Mutating a nanobody against a SLAP domain-containing protein

The target is a SLAP domain-containing protein: MPQTLTFEPSWDKALPEQDRLKIKQTFAQIDHDTSEPSITFTPLWQAKNYKGELLVTVIINNYSEKELTFDQTSIHYIERGQILATHFFTLKTVIIPPKTSMPWAFIFPVKNISQQATFDNGFLRLV

The starting nanobody, numbered sequentially along its chain, is the initial template: QVQLVESGGGLAQAGGSLRLSCAASGRTSSISIMAWFRQPPGKEREFVAAGSWSGGSTYYADSVKGRFTISRDNAKNTVYLQMNSLKPEDTAVYYCAARRGGGVADPDFYFYWGQGTQVTVSS

Predicted structure:
């Protein structure tokens, strides 16, 4: 079955066309023929919020045959091969059908971030 | 990096009007949503209004609908908040904020913030 791109309802309602196009273009460029690992995160952009927390926006790719949810799910933030943050996520509104990709932003608290982090060119990996 | 600078705050009488401005500079290609938040005395920051950077879409908190209008000047990279029919309850520090993508109302997802401008509405 081909991989599909979908948007969580609050994103779909408010997403500016510029961002929608960037996400669609990024999705189209991903080689979806690789099924391992079955859950991946394609980087889109990252930033810090006003509390200094790290926001990492990605396309979540569910290549599995099962619905993906996040309930106390551990995720690593990685720069240059180094794990620089780890956090557990419970995301009640993020439910990703089989063979479906969805954009989302993950927030890592300041206390969980290594002092070595530069906040550039990071990516996420499921633990 | 994006810098946001608010202006236009001040003192107004109830029923009056003020117009706030937020000028954006720097790498504005890194933002797609501009918003206004406010922090009343002793309270948390709350959403006021947002608009897409490209124009066309606007969003308002229920407490300001029909009274406040967000608008843009694309040539100047500037967003405005026209505040009409002001009430003492509108007294707050008003912040301009910017982000890329996603939902509009949660301040934790906004990347860039101005330093704020005080609005005081007397009865």
């Amino acid at each position: 079955m081909p991989q599909t791109l979908t948007f969580e309802p609050s994103w779909d309602k408010a997403l500016p066309e510029q961002d929608r196009l960037k996400i669609k273009q990024t999705f189209a460029q991903i080689d979806h023929d690789t099924s391992e690992p079955s859950i991946t995160f394609t980087p889109l952009w990252q930033a810090k919020n006003y509390k200094g927390e790290l926001l990492v926006t990605v396309i979540i790719n569910n290549y599995s045959e099962k619905e993906l949810t996040f309930d106390q799910t551990s995720i690593h933030y990685i720069e240059r091969g180094q794990i620089l943050a780890t956090h557990f996520f419970t995301l009640k509104t993020v439910i990703i059908p089989p063979k479906t990709s969805m954009p989302w932003a993950f927030i890592f608290p300041v206390k969980n971030i290594s002092q070595q982090a530069t906040f550039d060119n990071g990516f996420l990996r499921l633990v | 990096q994006v810098q946001l600078v608010e202006s236009g705050g001040g003192l107004a009488q109830a029923g009056g009007s003020l117009r706030l401005s937020c000028a954006a500079s720097g790498r504005t290609s890194s933002i797609s949503i501009m918003a206004w938040f406010r922090q009343p005395p002793g309270k948390e920051r709350e959403f006021v209004a947002a608009g897409s950077w490209s124009g066309g879409s606007t969003y308002y908190a229920d407490s300001v609908k029909g009274r406040f209008t967000i608008s843009r000047d694309n040539a100047k990279n500037t967003v405005y908040l026209q505040m009409n029919s002001l009430k003492p309850e509108d007294t707050a520090v008003y912040y301009c904020a910017a982000r890329r993508g996603g939902g509009v109302a949660d301040p934790d997802f906004y990347f860039y913030w101005g330093q704020g401008t005080q609005v005081t509405v007397s009865s």

Every structure and outcome here reflects a computed view of the interface, not a laboratory measurement.

1. R100I replaces the binder's Arg100, in CDR3, which forms a salt bridge with target Asp19 and lies against target Trp45. Predicted affinity decreases relative to the template. The variant has no reliable modelled placement, plausibly because isoleucine cannot pair with the aspartate's negative charge.

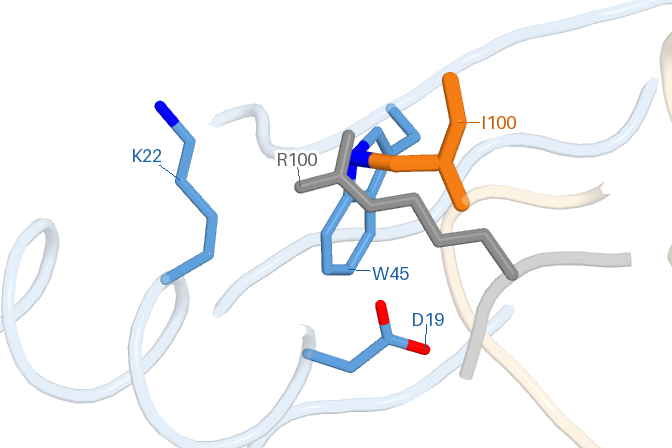
R100I is shown with the old side chain gray, the new one orange, and target Asp19, Lys22 and Trp45 blue. Dashes in these pictures mark polar contacts in a single prediction; only those that persist from model to model count as bonds in the text.

2. R100Y puts an aromatic ring in place of the same arginine, beside target Asp19 and Trp45. The binder is predicted to underperform the template. Its position is uncertain, and any packing the ring could offer apparently fails to replace the salt bridge.

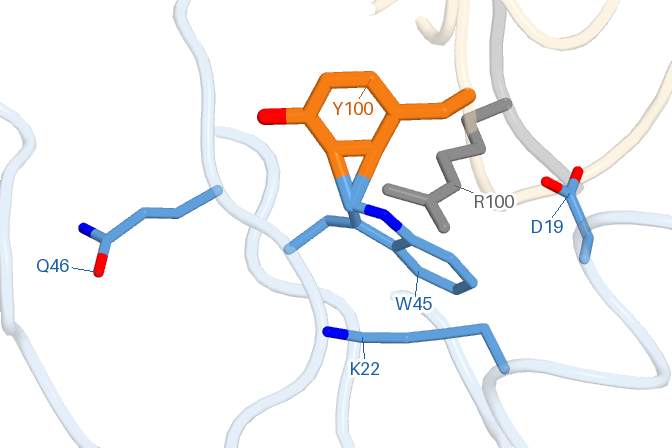
R100Y is shown with target Asp19, Lys22, Trp45 and Gln46.

3. S52Y enlarges a CDR2 serine that rests on target Pro16. With it installed, the nanobody is expected to be an inferior binder. No dependable complex emerges, perhaps because tyrosine needs more room than this site allows.

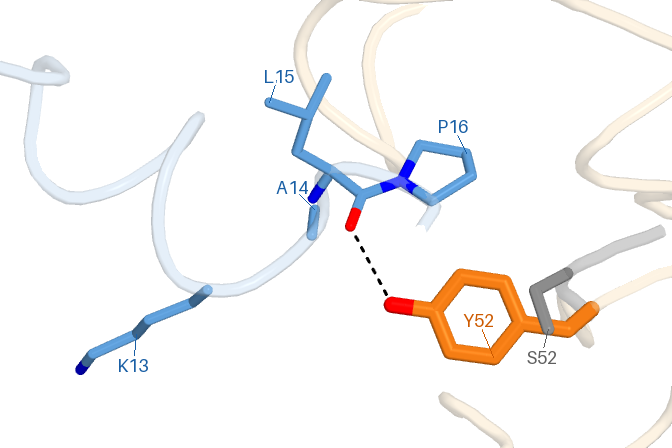
S52Y is shown beside target Lys13 through Pro16.

4. F109W enlarges the CDR3 ring that contacts target Leu55, Ala105 and Ile107. Computed affinity falls below the template's. The new contacts cannot be assigned, but this hydrophobic patch may fit a phenyl ring better than the larger indole.

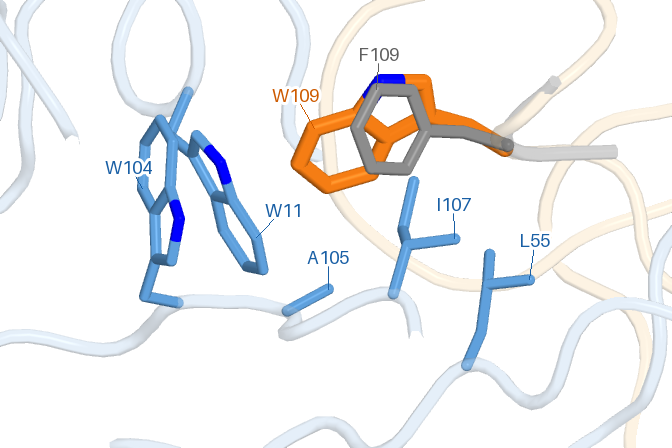
F109W is shown with target Trp11, Leu55, Ala105 and Ile107.

5. S32T changes a CDR1 serine that touches target Pro16 and hydrogen-bonds to Asp19, while G103R changes a CDR3 glycine that grazes target Ser10, Trp11 and Ala14. The binder is predicted to outperform the template, and both mutations are kept. Thr32 retains the serine's interactions and adds packing against target Gln18 and Asp19, while Arg103 lies along target Ser10, Trp11 and Trp104. Either residue's added contact could explain the gain.

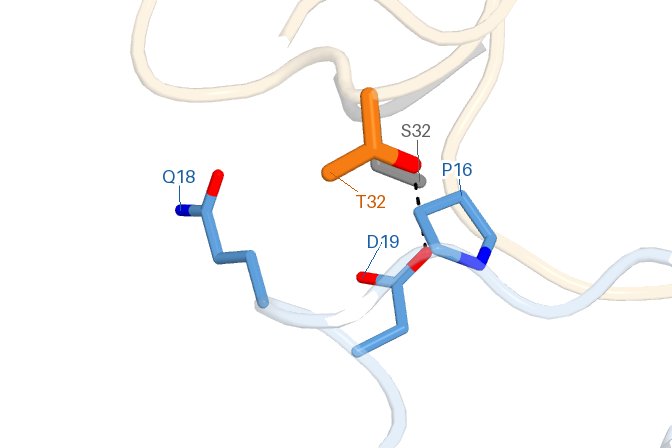
S32T is shown with target Pro16, Gln18 and Asp19.

6. A105D adds a negative charge at the binder's own Ala105, a CDR3 residue with no consistent target contact. The variant is expected to be a superior binder and becomes the template. Asp105 also lacks a steady partner, so the contacts do not explain the improvement.

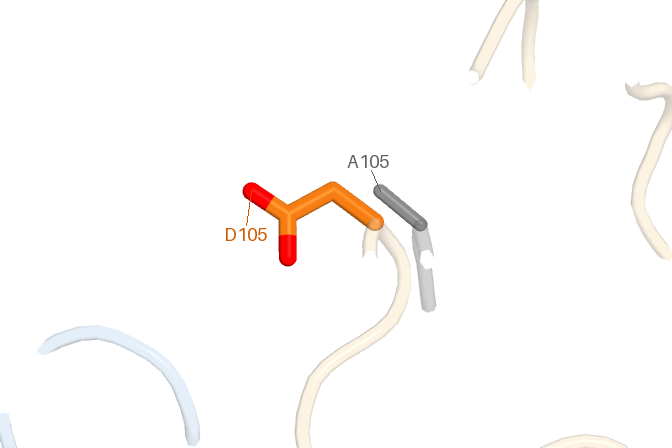
A105D is shown with no target residue near enough to draw.

7. G101V and G102N replace adjacent CDR3 glycines. The backbone of Gly101 hydrogen-bonds to target Asp19, and Gly102 brushes target Trp11, Ala14 and Leu15. Predicted affinity drops far below the template's, and no clear binding geometry emerges. Branched valine may strain the loop, or polar asparagine may suit its largely nonpolar surroundings poorly.

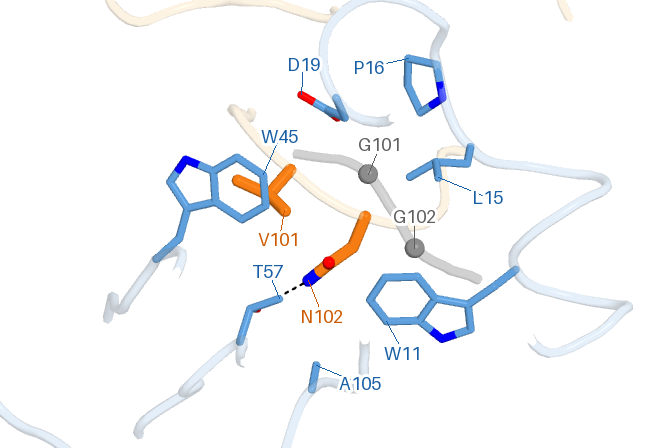
G101V and G102N are shown with target Trp11, Leu15, Asp19 and Trp45.

8. I33Q, G101L and F109Y alter, respectively, a CDR1 contact with target Pro16, the glycine bonded to target Asp19, and the ring on target Leu55, Ala105 and Ile107. The binder is predicted to underperform the template by a wide margin and cannot be placed reliably. Added polarity at hydrophobic contacts or crowding by leucine could be responsible, but the effects cannot be separated.

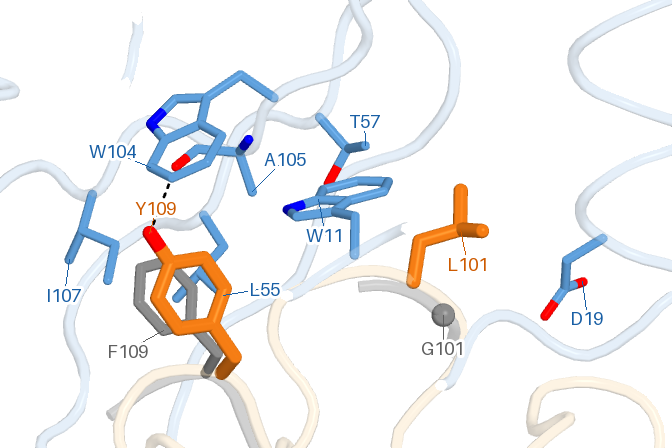
G101L and F109Y are shown with target Trp11, Asp19, Leu55 and Ile107.

9. F111L shrinks a CDR3 residue that sits against target Ala47 and Leu55. With it installed, the nanobody is expected to be a far inferior binder. Leu111 keeps only the Ala47 contact, and the binder shifts. Its Arg99 and Gly102 backbone engage target Asp19, and its Val104 backbone bonds to target Ala14, but its Thr32 leaves target Pro16 and Asp19. The ring probably helps hold this template in its original orientation.

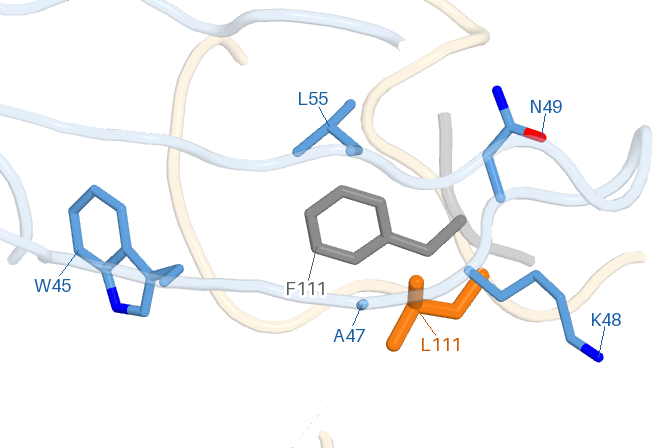
F111L is shown with target Trp45, Ala47 and Leu55.

10. S52I, R100Y and Y110Q replace the arginine on target Asp19 and Trp45 along with two peripheral binder residues. Ser52 now only skims target Pro16, and Tyr110 in CDR3 lightly touches target Lys48, Asn49 and Tyr50. Computed affinity decreases sharply, with no trustworthy arrangement of the complex. R100Y is unfavorable alone in trial 2, so the missing salt bridge probably contributes.

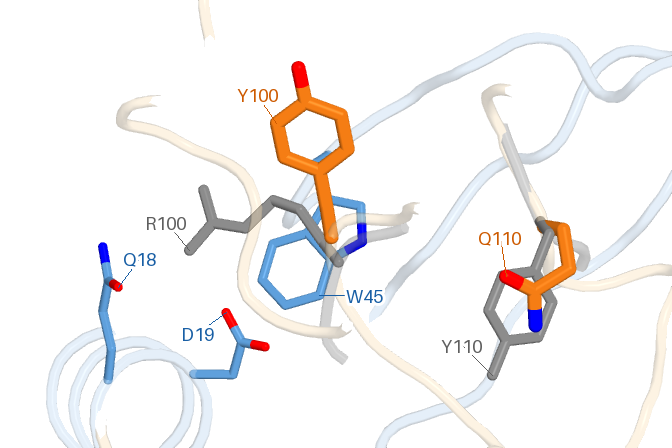
R100Y and Y110Q are overlaid on the template's pose, with target Gln18, Asp19 and Trp45.

11. R100L substitutes leucine for the arginine that meets target Asp19 and Trp45. The binder is predicted to underperform the template. Leu100 scarcely reaches target Asp19, Trp45 and Gln46, and the binder shifts, with the same gains and losses elsewhere as in trial 9. Isoleucine, tyrosine and leucine all fall short here, which suggests that arginine's charge and reach matter.

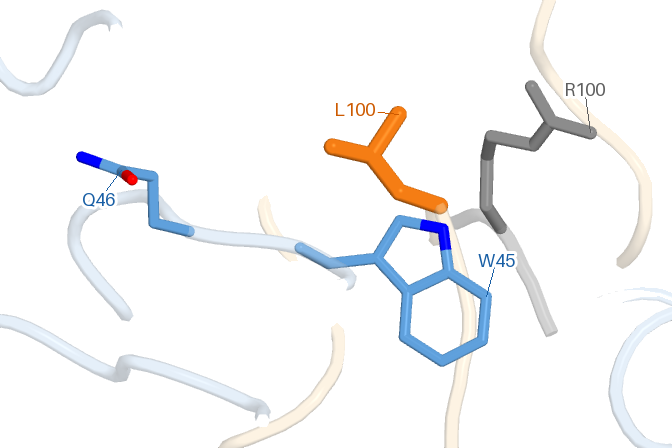
R100L is shown with target Trp45 and Gln46, the old binder overlaid on the new pose.

12. G56D, G101N and G102F replace three binder glycines. Gly56 in CDR2 has no stable target contact, Gly101 bonds to target Asp19, and Gly102 grazes target Trp11, Ala14 and Leu15. The variant is expected to be a superior binder, and all three mutations carry forward. Asp56 still has no partner, Asn101 rests on target Trp45, and Phe102 nestles among target Leu15, Asp19, Ile23, Trp45 and Thr57, its backbone bonding to Asp19. The binder shifts, giving up Thr32's contacts with target Pro16 and Asp19. Its Arg99 gains a salt bridge to Asp19, and its Val104 packs against Pro16 and forms a backbone bond with target Ala14. Filling a hydrophobic pocket with Phe102 is a plausible source of the gain, although this trial does not isolate it.

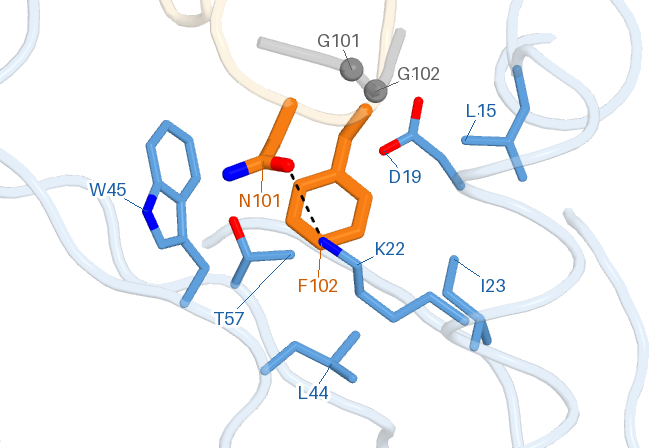
G101N and G102F are shown with target Leu15, Asp19, Ile23 and Trp45, the old binder overlaid on the new pose.

13. F109L removes the CDR3 ring that now contacts target Trp11, Trp45, Leu55 and Ala105. Predicted affinity falls steeply relative to the template, and the binding geometry is unresolved. Since larger tryptophan also fares worse, the patch seems to select for phenylalanine's shape as well as its hydrophobicity.

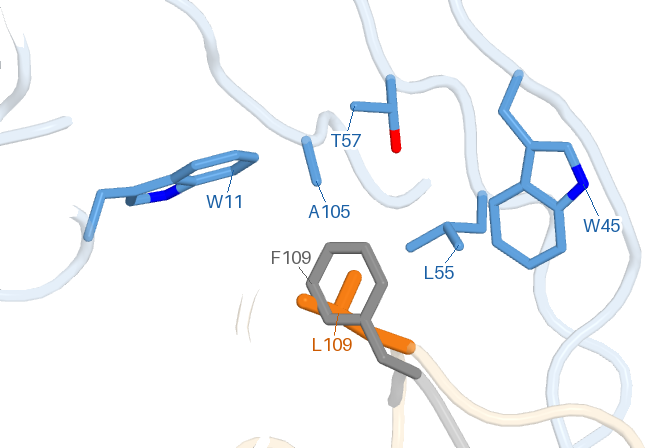
F109L is shown with target Trp11, Trp45, Leu55 and Ala105.

14. F111D puts a carboxylate in place of the CDR3 ring now lying against target Trp45, Ala47 and Lys48. The binder is predicted to outperform the template and replaces it. Asp111 makes no lasting target contact, while binder Phe102 gains packing against target Lys22. The contrast with F111L suggests that the ring becomes dispensable once the binder has shifted and Phe102 anchors the loop, though the contacts only partly explain the gain.

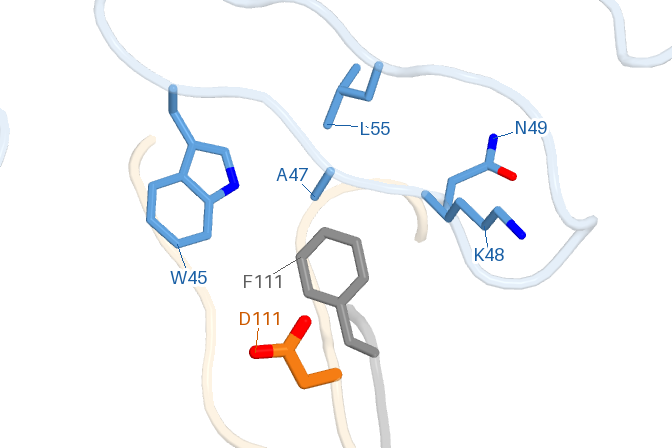
F111D is shown with target Trp45, Ala47 and Lys48.

15. F102I, P107F and D108Y all alter CDR3. Phe102 fills the pocket around target Leu15, Ile23 and Trp45, and Pro107 touches target Tyr50. Asp108 hydrogen-bonds to target Asn49 and contacts Leu55, near the like charge of target Glu53. The variant is expected to be a far inferior binder and has no credible placement. Poorer pocket filling, loss of proline's rigidity or loss of the hydrogen bond may outweigh any relief of repulsion.

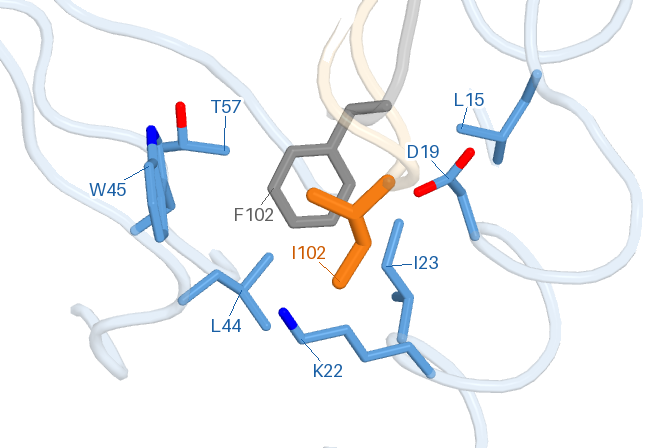
F102I is overlaid on the template's pose, with target Leu15, Ile23, Leu44 and Trp45.

16. Y59I, R100V and D105W change a CDR2 tyrosine that skims target Lys13 and Pro16, the arginine now on target Pro16 and Asp19, and a CDR3 aspartate now touching target Ala14. Computed affinity decreases greatly, and the new contacts are uncertain. Losing the salt bridge again is a likely cause, although the other mutations may contribute.

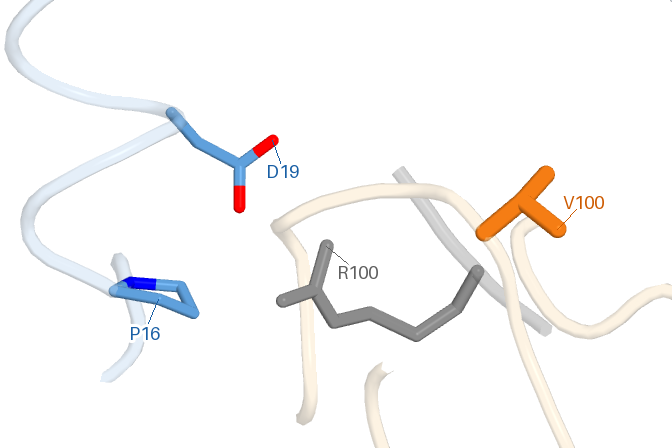
R100V is overlaid on the template's pose, with target Pro16 and Asp19.

17. F102Y adds a hydroxyl to the binder ring surrounded by target Trp11, Leu15, Asp19, Lys22, Ile23, Leu44, Trp45 and Thr57. The binder is predicted to underperform the template severely. Tyr102 stays in the pocket but loses its packing on Asp19, Lys22 and Leu44 and its backbone bond to Asp19, while binder Arg103 loses a hydrogen bond to target Ser10. The pocket probably cannot bury the polar hydroxyl without displacing the loop.

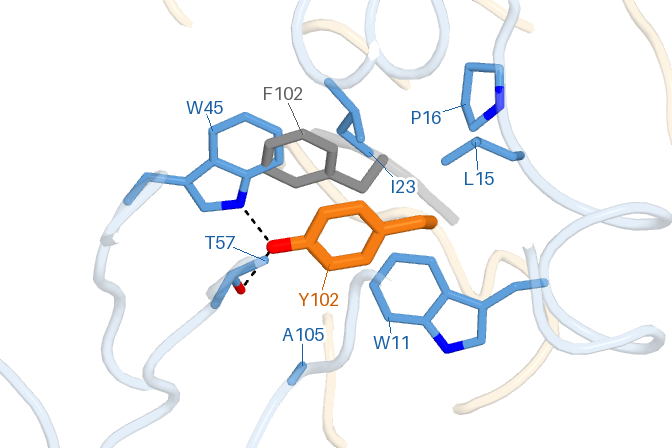
F102Y is shown with target Trp11, Leu15, Ile23, Trp45 and Thr57.

The best design comes from trial 14 and carries S32T, G56D, G101N, G102F, G103R, A105D and F111D. It is predicted to bind far better than the starting nanobody, through a confidently modelled interface.

Its sequence is: QVQLVESGGGLAQAGGSLRLSCAASGRTSSITIMAWFRQPPGKEREFVAAGSWSGDSTYYADSVKGRFTISRDNAKNTVYLQMNSLKPEDTAVYYCAARRNFRVDDPDFYDYWGQGTQVTVSS

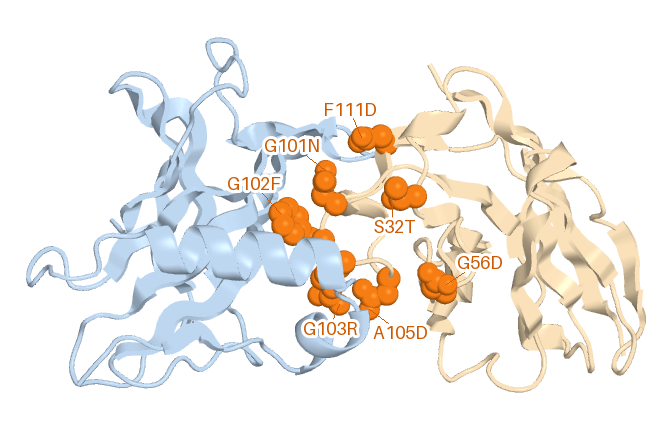
The final complex shows the target in pale blue, the binder in pale orange, and side chains that differ from the start as orange spheres.

Against this target, the predictions favor an interface carried by CDR3. The binder does best with phenylalanine at 102, in the pocket around target Leu15, Ile23 and Trp45, another at 109, on target Trp11, Leu55 and Ala105, and arginine at 100, paired with target Asp19. Around this core, binder Asn101 meets target Trp45, Arg103 meets target Ser10 and Trp11, Val104 bonds to target Ala14, and Asp108 bonds to target Asn49. Binder Pro107 and framework residues Arg45 and Trp113 pack against target Tyr50.

The predictions disfavor hydrophobic replacements at binder position 100, a hydroxyl on the ring at 102, a larger or smaller side chain at 109, and a bulky ring at 52. They accept aspartate at the peripheral positions 56 and 105. They also favor it at 111 with Phe102 in place, whereas trimming that ring to leucine in the earlier orientation is costly.